Design review of a minibinder against the nitrogen fixation protein NifQ from Acidithiobacillus

Target sequence: MKTAIYDILMSGRNPDEAFSDARFFALCISHRAMERKGNISMALGLETRQLRHLFSRYFPQIEESRSTAQCTKVYLHSAAGGTFLCQCQGKENKAPARDEETGDLVKLLLDHRAGVHQATEWVAAILAAGCLGNDHLWQDLGLTSREDLSDIIKHHFPGLYFKNTGNMKWKKFFYKQLCDQAEVRLCQAPSCAVCHDYAQCFGPEDANGWNLLAAQG

Starting binder sequence: PSYLQRLMELMRRYIREFQQILREHREEKESSGGGITEQEEENFQDPADFLYFLYAALLLMIKRAAVREGANEEELEEIRRFEEIFANL

The two are predicted to dock like this:
């Protein structure tokens, strides 16, 4: 089913928008939809309004179908009143309560943005939400590889991409950048206890020959 | 293949999986006694409603492509079968 969702989203993509952005969004959306947690926009770290704008921009044929279907249902309900009413506004969920960790991650990412494209803000929010997961960032986002993740970071946040000279796991790298910005001797990113996976950032990739000091090359 | 043919191939590939998942979701709602609420129109909130929406979106994209490209009788008949399946979800 994840593959089905991805293929349908991509078949309705806006050809005028970057394929790499559309692919990233389609993979992340399909992954969160398959988690069955009941709130896709919150899992992506986006408000419902932001997710609609994302669909309007990247998957416009699909968004048009949603708006048409909603208007049809509202019209049938209003038939007794004789007035056509379009309720194309869904219930607006509250903005996800952005805790200090997620807010700091979004700020870090946006401080290194390539430009002012609106998609960069959505990518930053999605990456920050993915950092709360327990696995490698690309796995928690539903990407097919680390290379998929590195490519989207290079495209939207080149300043951070080129700073990762040691090829660190991306979650570890982002938290290290936050600690370095705080100018402290010890890491003050949301404590190692809050990031239960900090030791797992040195997991199978590290156990399989990653050198934590490789950046000394 | 044309855009219409690519969309129809997607529907052929996934239609049975859509039917199975949406039928299971409908049965869960009926056994829980939750009833069908018409206020829950936000497709981005519930994964099963999102899948229903995607099926509807694909069918609508197929129908638009069929008009734009001038679908033949075999294609139109197959599209009618997709509509019948959707109506019985």
């Amino acid at each position: 089913m994840k593959t089905a969702i991805y293929d349908i989203l991509m078949s309705g993509r806006n050809p005028d928008e970057a394929f790499s952005d559309a692919r990233f969004f389609a993979l992340c959306i399909s992954h969160r939809a398959m988690e069955r947690k009941g709130n896709i926009s919150m899992a992506l770290g986006l408000e419902t309004r932001q997710l609609r704008h994302l669909f309007s921009r990247y998957f416009p044929q699909i968004e048009e179908s949603r708006s048409t279907a909603q208007c049809t249902k509202v019209y049938l309900h209003s038939a007794a009143g004789g007035t056509f009413l379009c309720q194309c506004q869904g219930k607006e969920n509250k903005a996800p309560a952005r805790d200090e960790e997620t807010g700091d991650l979004v700020k870090l990412l946006l401080d290194h943005r390539a430009g002012v494209h609106q998609a960069t803000e959505w990518v930053a929010a999605i990456l920050a939400a993915g950092c709360l997961g327990n696995d490698h960032l690309w796995q928690d986002l539903g990407l097919t590889s680390r290379e998929d993740l590195s490519d989207i970071i290079k495209h939207h946040f080149p300043g951070l991409y080129f700073k990762n000279t040691g090829n660190m796991k991306w979650k570890k790298f982002f938290y290290k950048q936050l600690c370095d910005q705080a100018e402290v001797r010890l890491c003050q990113a949301p404590s190692c206890a809050v990031c239960h996976d900090y030791a797992q950032c040195f997991g199978p990739e590290d156990a399989n020959g990653w050198n934590l000091l490789a950046a000394q090359g | 293949p044309s855009y219409l043919q690519r969309l129809m191939e997607l529907m052929r590939r996934y239609i049975r999986e859509f039917q199975q998942i949406l039928r299971e979701h409908r049965e869960e709602k009926e056994s829980s006694g939750g009833g069908i609420t018409e206020q829950e129109e936000e497709n981005f909130q519930d994964p099963a409603d999102f899948l229903y929406f995607l099926y509807a979106a694909l069918l609508l994209m197929i129908k638009r492509a069929a008009v734009r490209e001038g679908a033949n009788e075999e294609e139109l008949e197959e599209i009618r079968r997709f509509e019948e399946i959707f109506a019985n979800l």

Every structure and every verdict on binding here comes from prediction, not measurement.

1. Tyr14Phe, in the binder's first helix, is predicted to be severely damaging relative to the starting design, which is the initial baseline. The tyrosine rests against target Thr3 and Ala4 and hydrogen-bonds to Asp7, whereas the mutant cannot be placed reliably on the target. Only the hydroxyl is removed, which suggests that the bond to Asp7 helps anchor this pose.

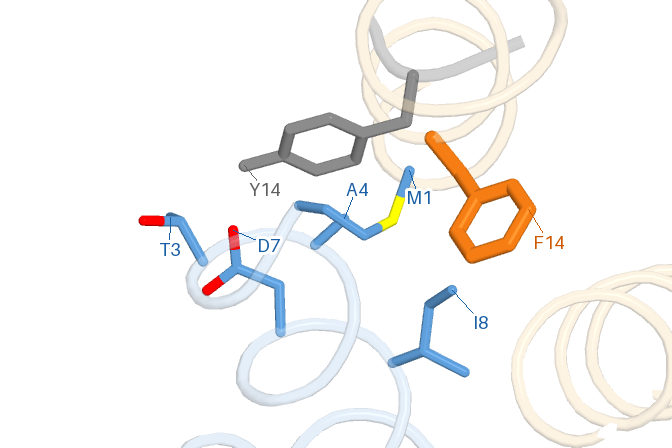
Tyr14Phe overlaid on the baseline pose, with the old side chain gray, the new one orange and target Met1, Thr3, Ala4, Asp7 and Ile8 blue. Here and below, any dashes link polar atoms that lie close in one sampled model; the text counts only contacts that most of the models share.

2. Asn43Gln, in the second helix, makes predicted binding much weaker. The asparagine lies against target Arg66, and with glutamine no dependable pose emerges. The amide is retained, so its longer reach may be the problem.

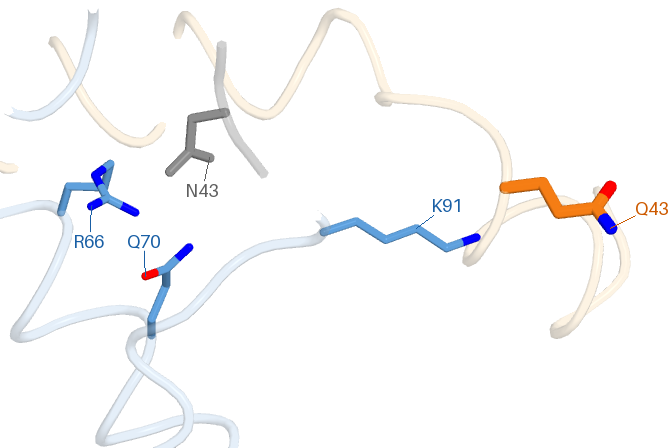
Asn43Gln overlaid on the baseline pose, near target Arg66, Gln70 and Lys91.

3. Tyr14Trp is computed to be highly unfavorable. The larger ring leaves target Thr3, Ala4 and Asp7 for Met1 and Ile8, and the binder shifts. Binder Phe18 loses target Ile8, while binder Phe44 loses target Arg52 and Phe55. As with phenylalanine, giving up the bond to Asp7 is a plausible cause.

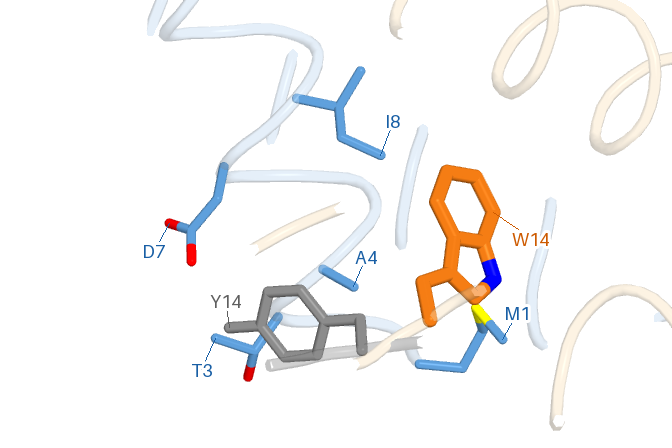
Tyr14Trp with target Met1, Thr3, Ala4, Asp7 and Ile8.

4. With Leu58Tyr, in the second helix, predicted binding is far weaker. Both side chains touch target Ile8. Among the changes elsewhere, binder Gln45 switches its hydrogen bond from target Asn39 to Asn93. A bulky, polar-tipped ring may suit this hydrophobic spot poorly, though the contacts do not explain so large a loss.

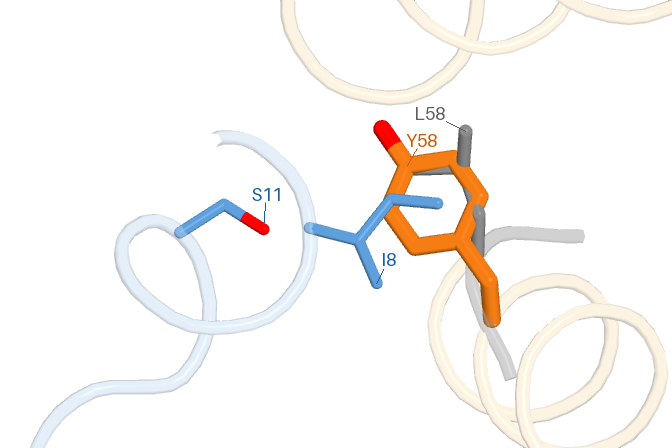
Leu58Tyr beside target Ile8 and Ser11.

5. Ala57Gln, also in the second helix, is predicted to be very damaging. Glutamine keeps alanine's contact with target Ile62 and adds a hydrogen bond to the Glu63 backbone. However, the pose moves, and binder Phe44 loses its backbone bond to target Ile40 and its contacts with Leu51 and Arg52. Making room for the longer side chain seems to cost more than the new bond returns.

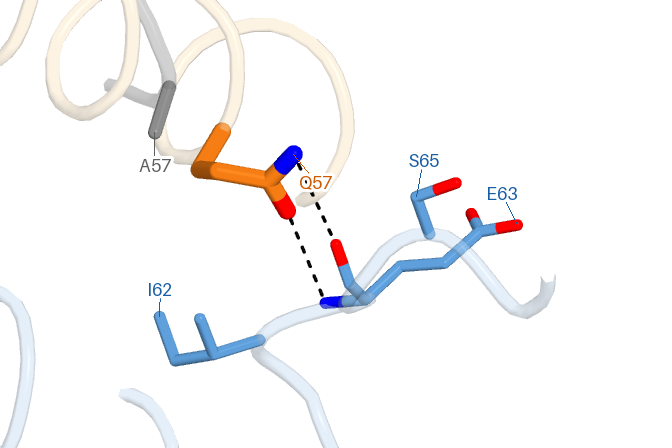
Ala57Gln with target Ile62, Glu63 and Ser65.

6. Glu38Ala, early in the second helix, is computed to be strongly unfavorable. Neither residue engages the target consistently. Binder Gln45 loses its hydrogen bond to target Asn39, but the contacts offer no clear explanation.

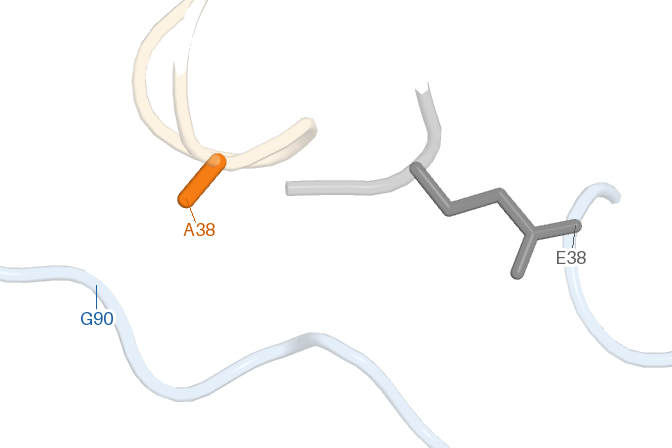
Glu38Ala near target Gly90, with the baseline overlaid on the mutant's pose.

7. Ala57Gly is computed to be favorable and becomes the baseline. The methyl contact with target Ile62 gives way to a hydrogen bond from the binder backbone to target Ser65. Binder Phe53 gains target Phe55 and Glu63, and binder Leu54 gains target Leu9, although the bond from binder Gln45 to target Asn39 is lost. Taken with the glutamine mutant, this suggests that a minimal residue lets the helix settle closer, outweighing glycine's usual cost to helix stability.

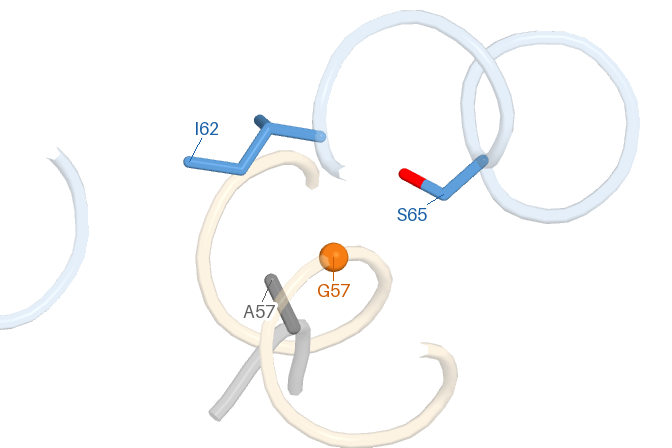
Ala57Gly beside target Ile62 and Ser65.

8. Tyr14Lys leaves predicted binding much weaker than that of the new baseline. The tyrosine here touches target Ala4 and still bonds to Asp7, while the mutant has no trustworthy placement. Lysine could in principle pair with aspartate, but a flexible cation at this position apparently cannot replace a hydroxyl held on a rigid ring.

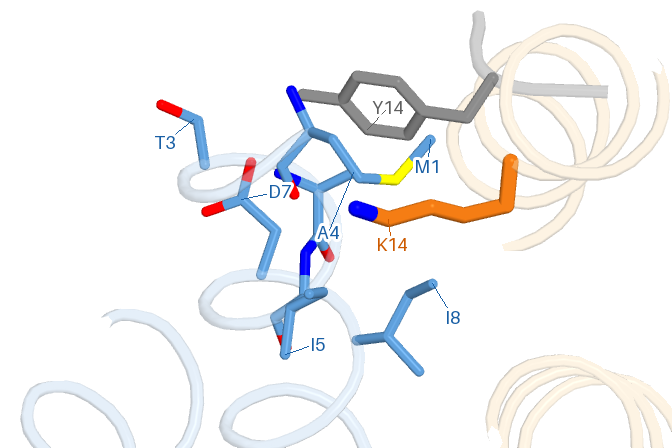
Tyr14Lys overlaid on the baseline pose, with target Met1, Thr3, Ala4, Ile5, Asp7 and Ile8.

9. Leu10Gln, in the first helix, is predicted to do substantial damage. Leucine leans on target Asp7, whereas glutamine finds no lasting partner. Nonpolar packing seems to matter here, even beside an acidic residue.

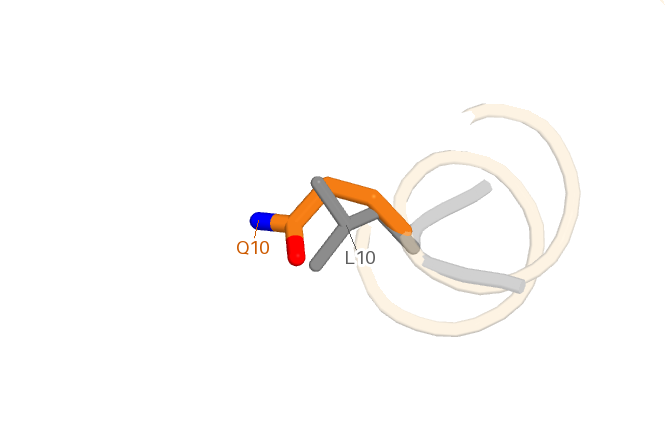
Leu10Gln, with the baseline overlaid on the mutant's pose and no target residue near enough to draw.

10. Leu7Val is predicted to be tolerated, with no real gain, so the baseline stands. Either side chain only grazes target Ser11 from the first helix, which probably explains why the smaller one serves equally well.

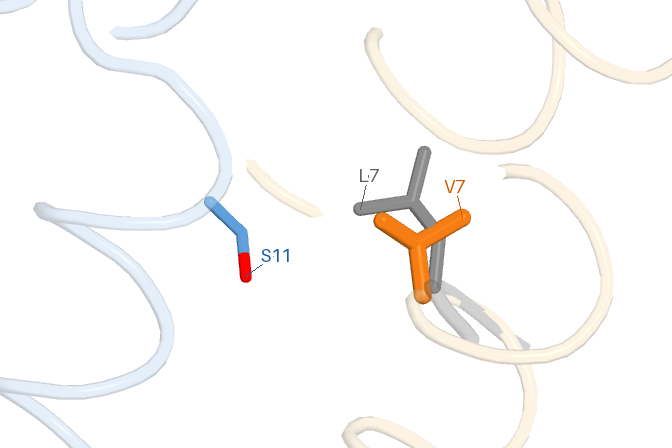
Leu7Val near target Ser11.

11. Glu38Met leaves predicted binding essentially unchanged and is not kept. Methionine reaches target Lys73 and Val74, where glutamate has no stable contact, so extra contacts need not bring a benefit. The result also argues against lost charge alone explaining Glu38Ala, although the baselines differ.

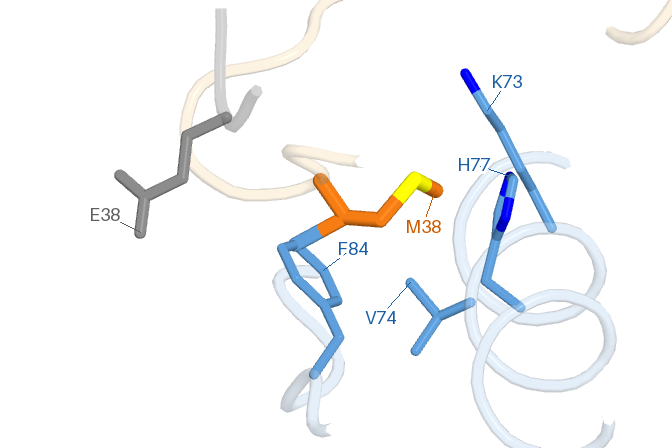
Glu38Met with target Lys73, Val74, His77 and Phe84, the baseline overlaid on the mutant's pose.

12. Glu30Asp, in the first helix, is computed to be neutral and is not carried forward. Binder Gln45 picks up a contact with target Asn39, but neither acid holds on to the target, consistent with a position outside the interface.

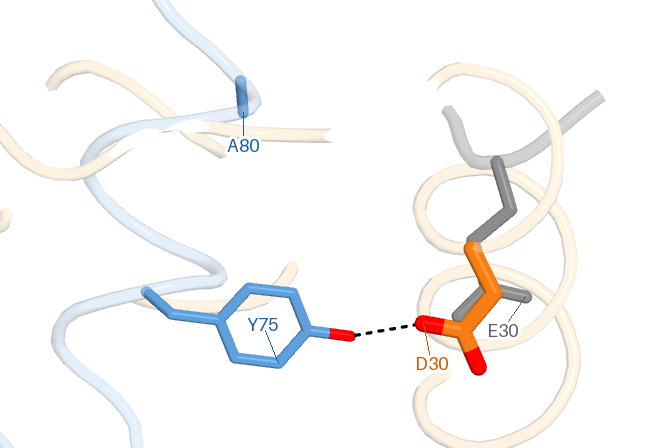
Glu30Asp with target Tyr75 and Ala80.

13. Tyr52Arg, in the second helix, is predicted to be advantageous and joins Ala57Gly in the baseline. Tyrosine lies against target Ala69, Thr72, Lys73 and Leu76, while arginine has no persistent partner. Binder Tyr3 loses its bond to the target Ser11 backbone, and binder Ile36 loses target His77. In exchange, binder Leu10 gains target Ile8, and binder Tyr14 adds packing against target Thr3 and Asp7. The benefit may be indirect, with release of one patch letting the first helix seat better.

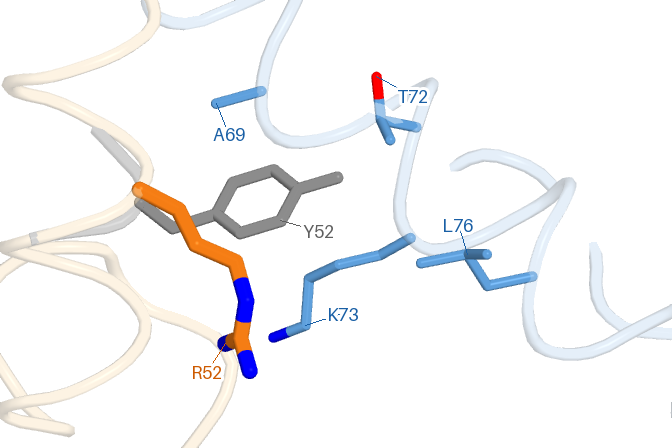
Tyr52Arg with target Ala69, Thr72, Lys73 and Leu76.

14. Predicted binding is stronger with Pro47Leu, in the second helix, and this mutation enters the baseline. Proline touches target Arg36 and Gly38; leucine keeps Arg36 and reaches Ala33. The pose shifts, and binder Tyr14 gives up target Thr3, Ala4 and its bond to Asp7 while gaining Met1. Binder Arg13 now meets target Ala4 and forms a salt bridge with Asp7, perhaps making the tyrosine's bond dispensable. Leucine's nonpolar reach and the repositioning could both contribute.

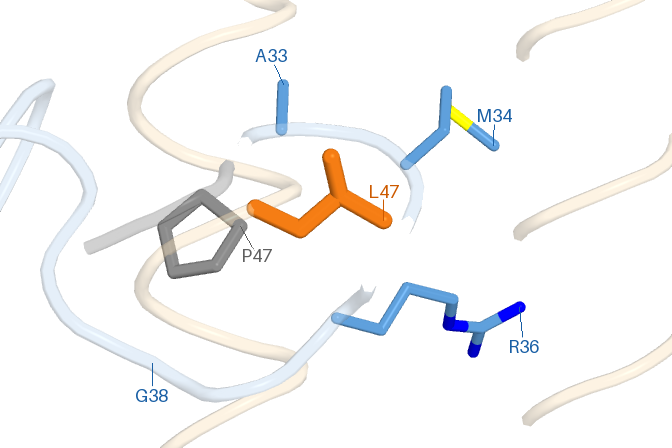
Pro47Leu with target Ala33, Met34, Arg36 and Gly38.

15. Glu17Gln, in the first helix, makes no appreciable difference to predicted binding and is not adopted. Both residues lie against target Met1 and hydrogen-bond to its backbone, although binder Arg13 loses target Ala4 in the mutant. The negative charge appears unnecessary.

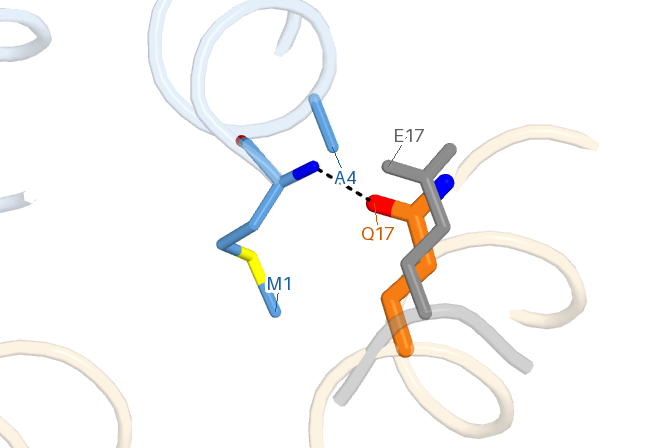
Glu17Gln beside target Met1 and Ala4.

The best design carries Pro47Leu, Tyr52Arg and Ala57Gly. Its interface is modelled with confidence, and its predicted binding is much stronger than that of the starting design.

Final binder sequence: PSYLQRLMELMRRYIREFQQILREHREEKESSGGGITEQEEENFQDLADFLRFLYAGLLLMIKRAAVREGANEEELEEIRRFEEIFANL

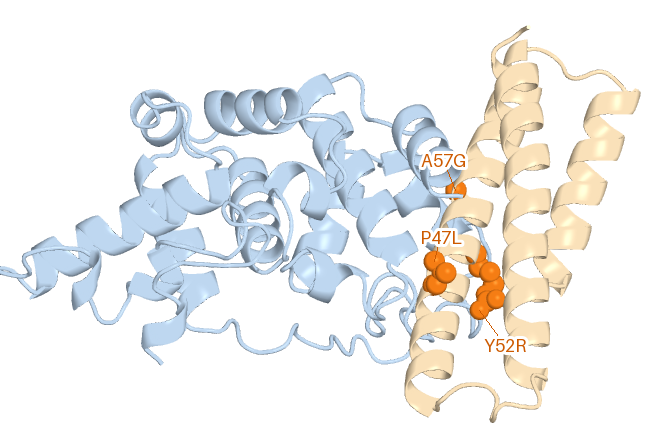
The final complex, with the target pale blue, the binder pale orange and the side chains that differ from the start as orange spheres.

The predictions favor a hydrophobic face on the binder's second helix. Binder Phe50 sits among target Ile29, Ala33, Ile40 and Phe55, and binder Phe53 meets target Phe55, Ile62, Glu63 and Arg66. Binder Leu51, Leu54 and Leu58 together cover target Met1, Ile5 and Ile8. Of these, only position 58 is tested by mutation, and leucine is much preferred to tyrosine. Along the same helix, the predictions favor leucine at 47 to reach target Ala33, glycine at 57 to approach target Ser65, and arginine over tyrosine at 52. Binder Arg64, also untested, adds a salt bridge to target Glu64.

On the first helix, they favor nonpolar leucine at 10, tyrosine at 14 and a hydrogen-bonding side chain, charged or neutral, at 17. Target Asp7 appears to want a polar partner, supplied by binder Tyr14 in the earlier pose and by binder Arg13 in the final one. The changes to avoid, each computed to be very unfavorable on the baseline where it is tried, are phenylalanine, tryptophan or lysine at binder position 14, glutamine at 10, 43 or 57, tyrosine at 58 and, for unclear reasons, alanine at 38.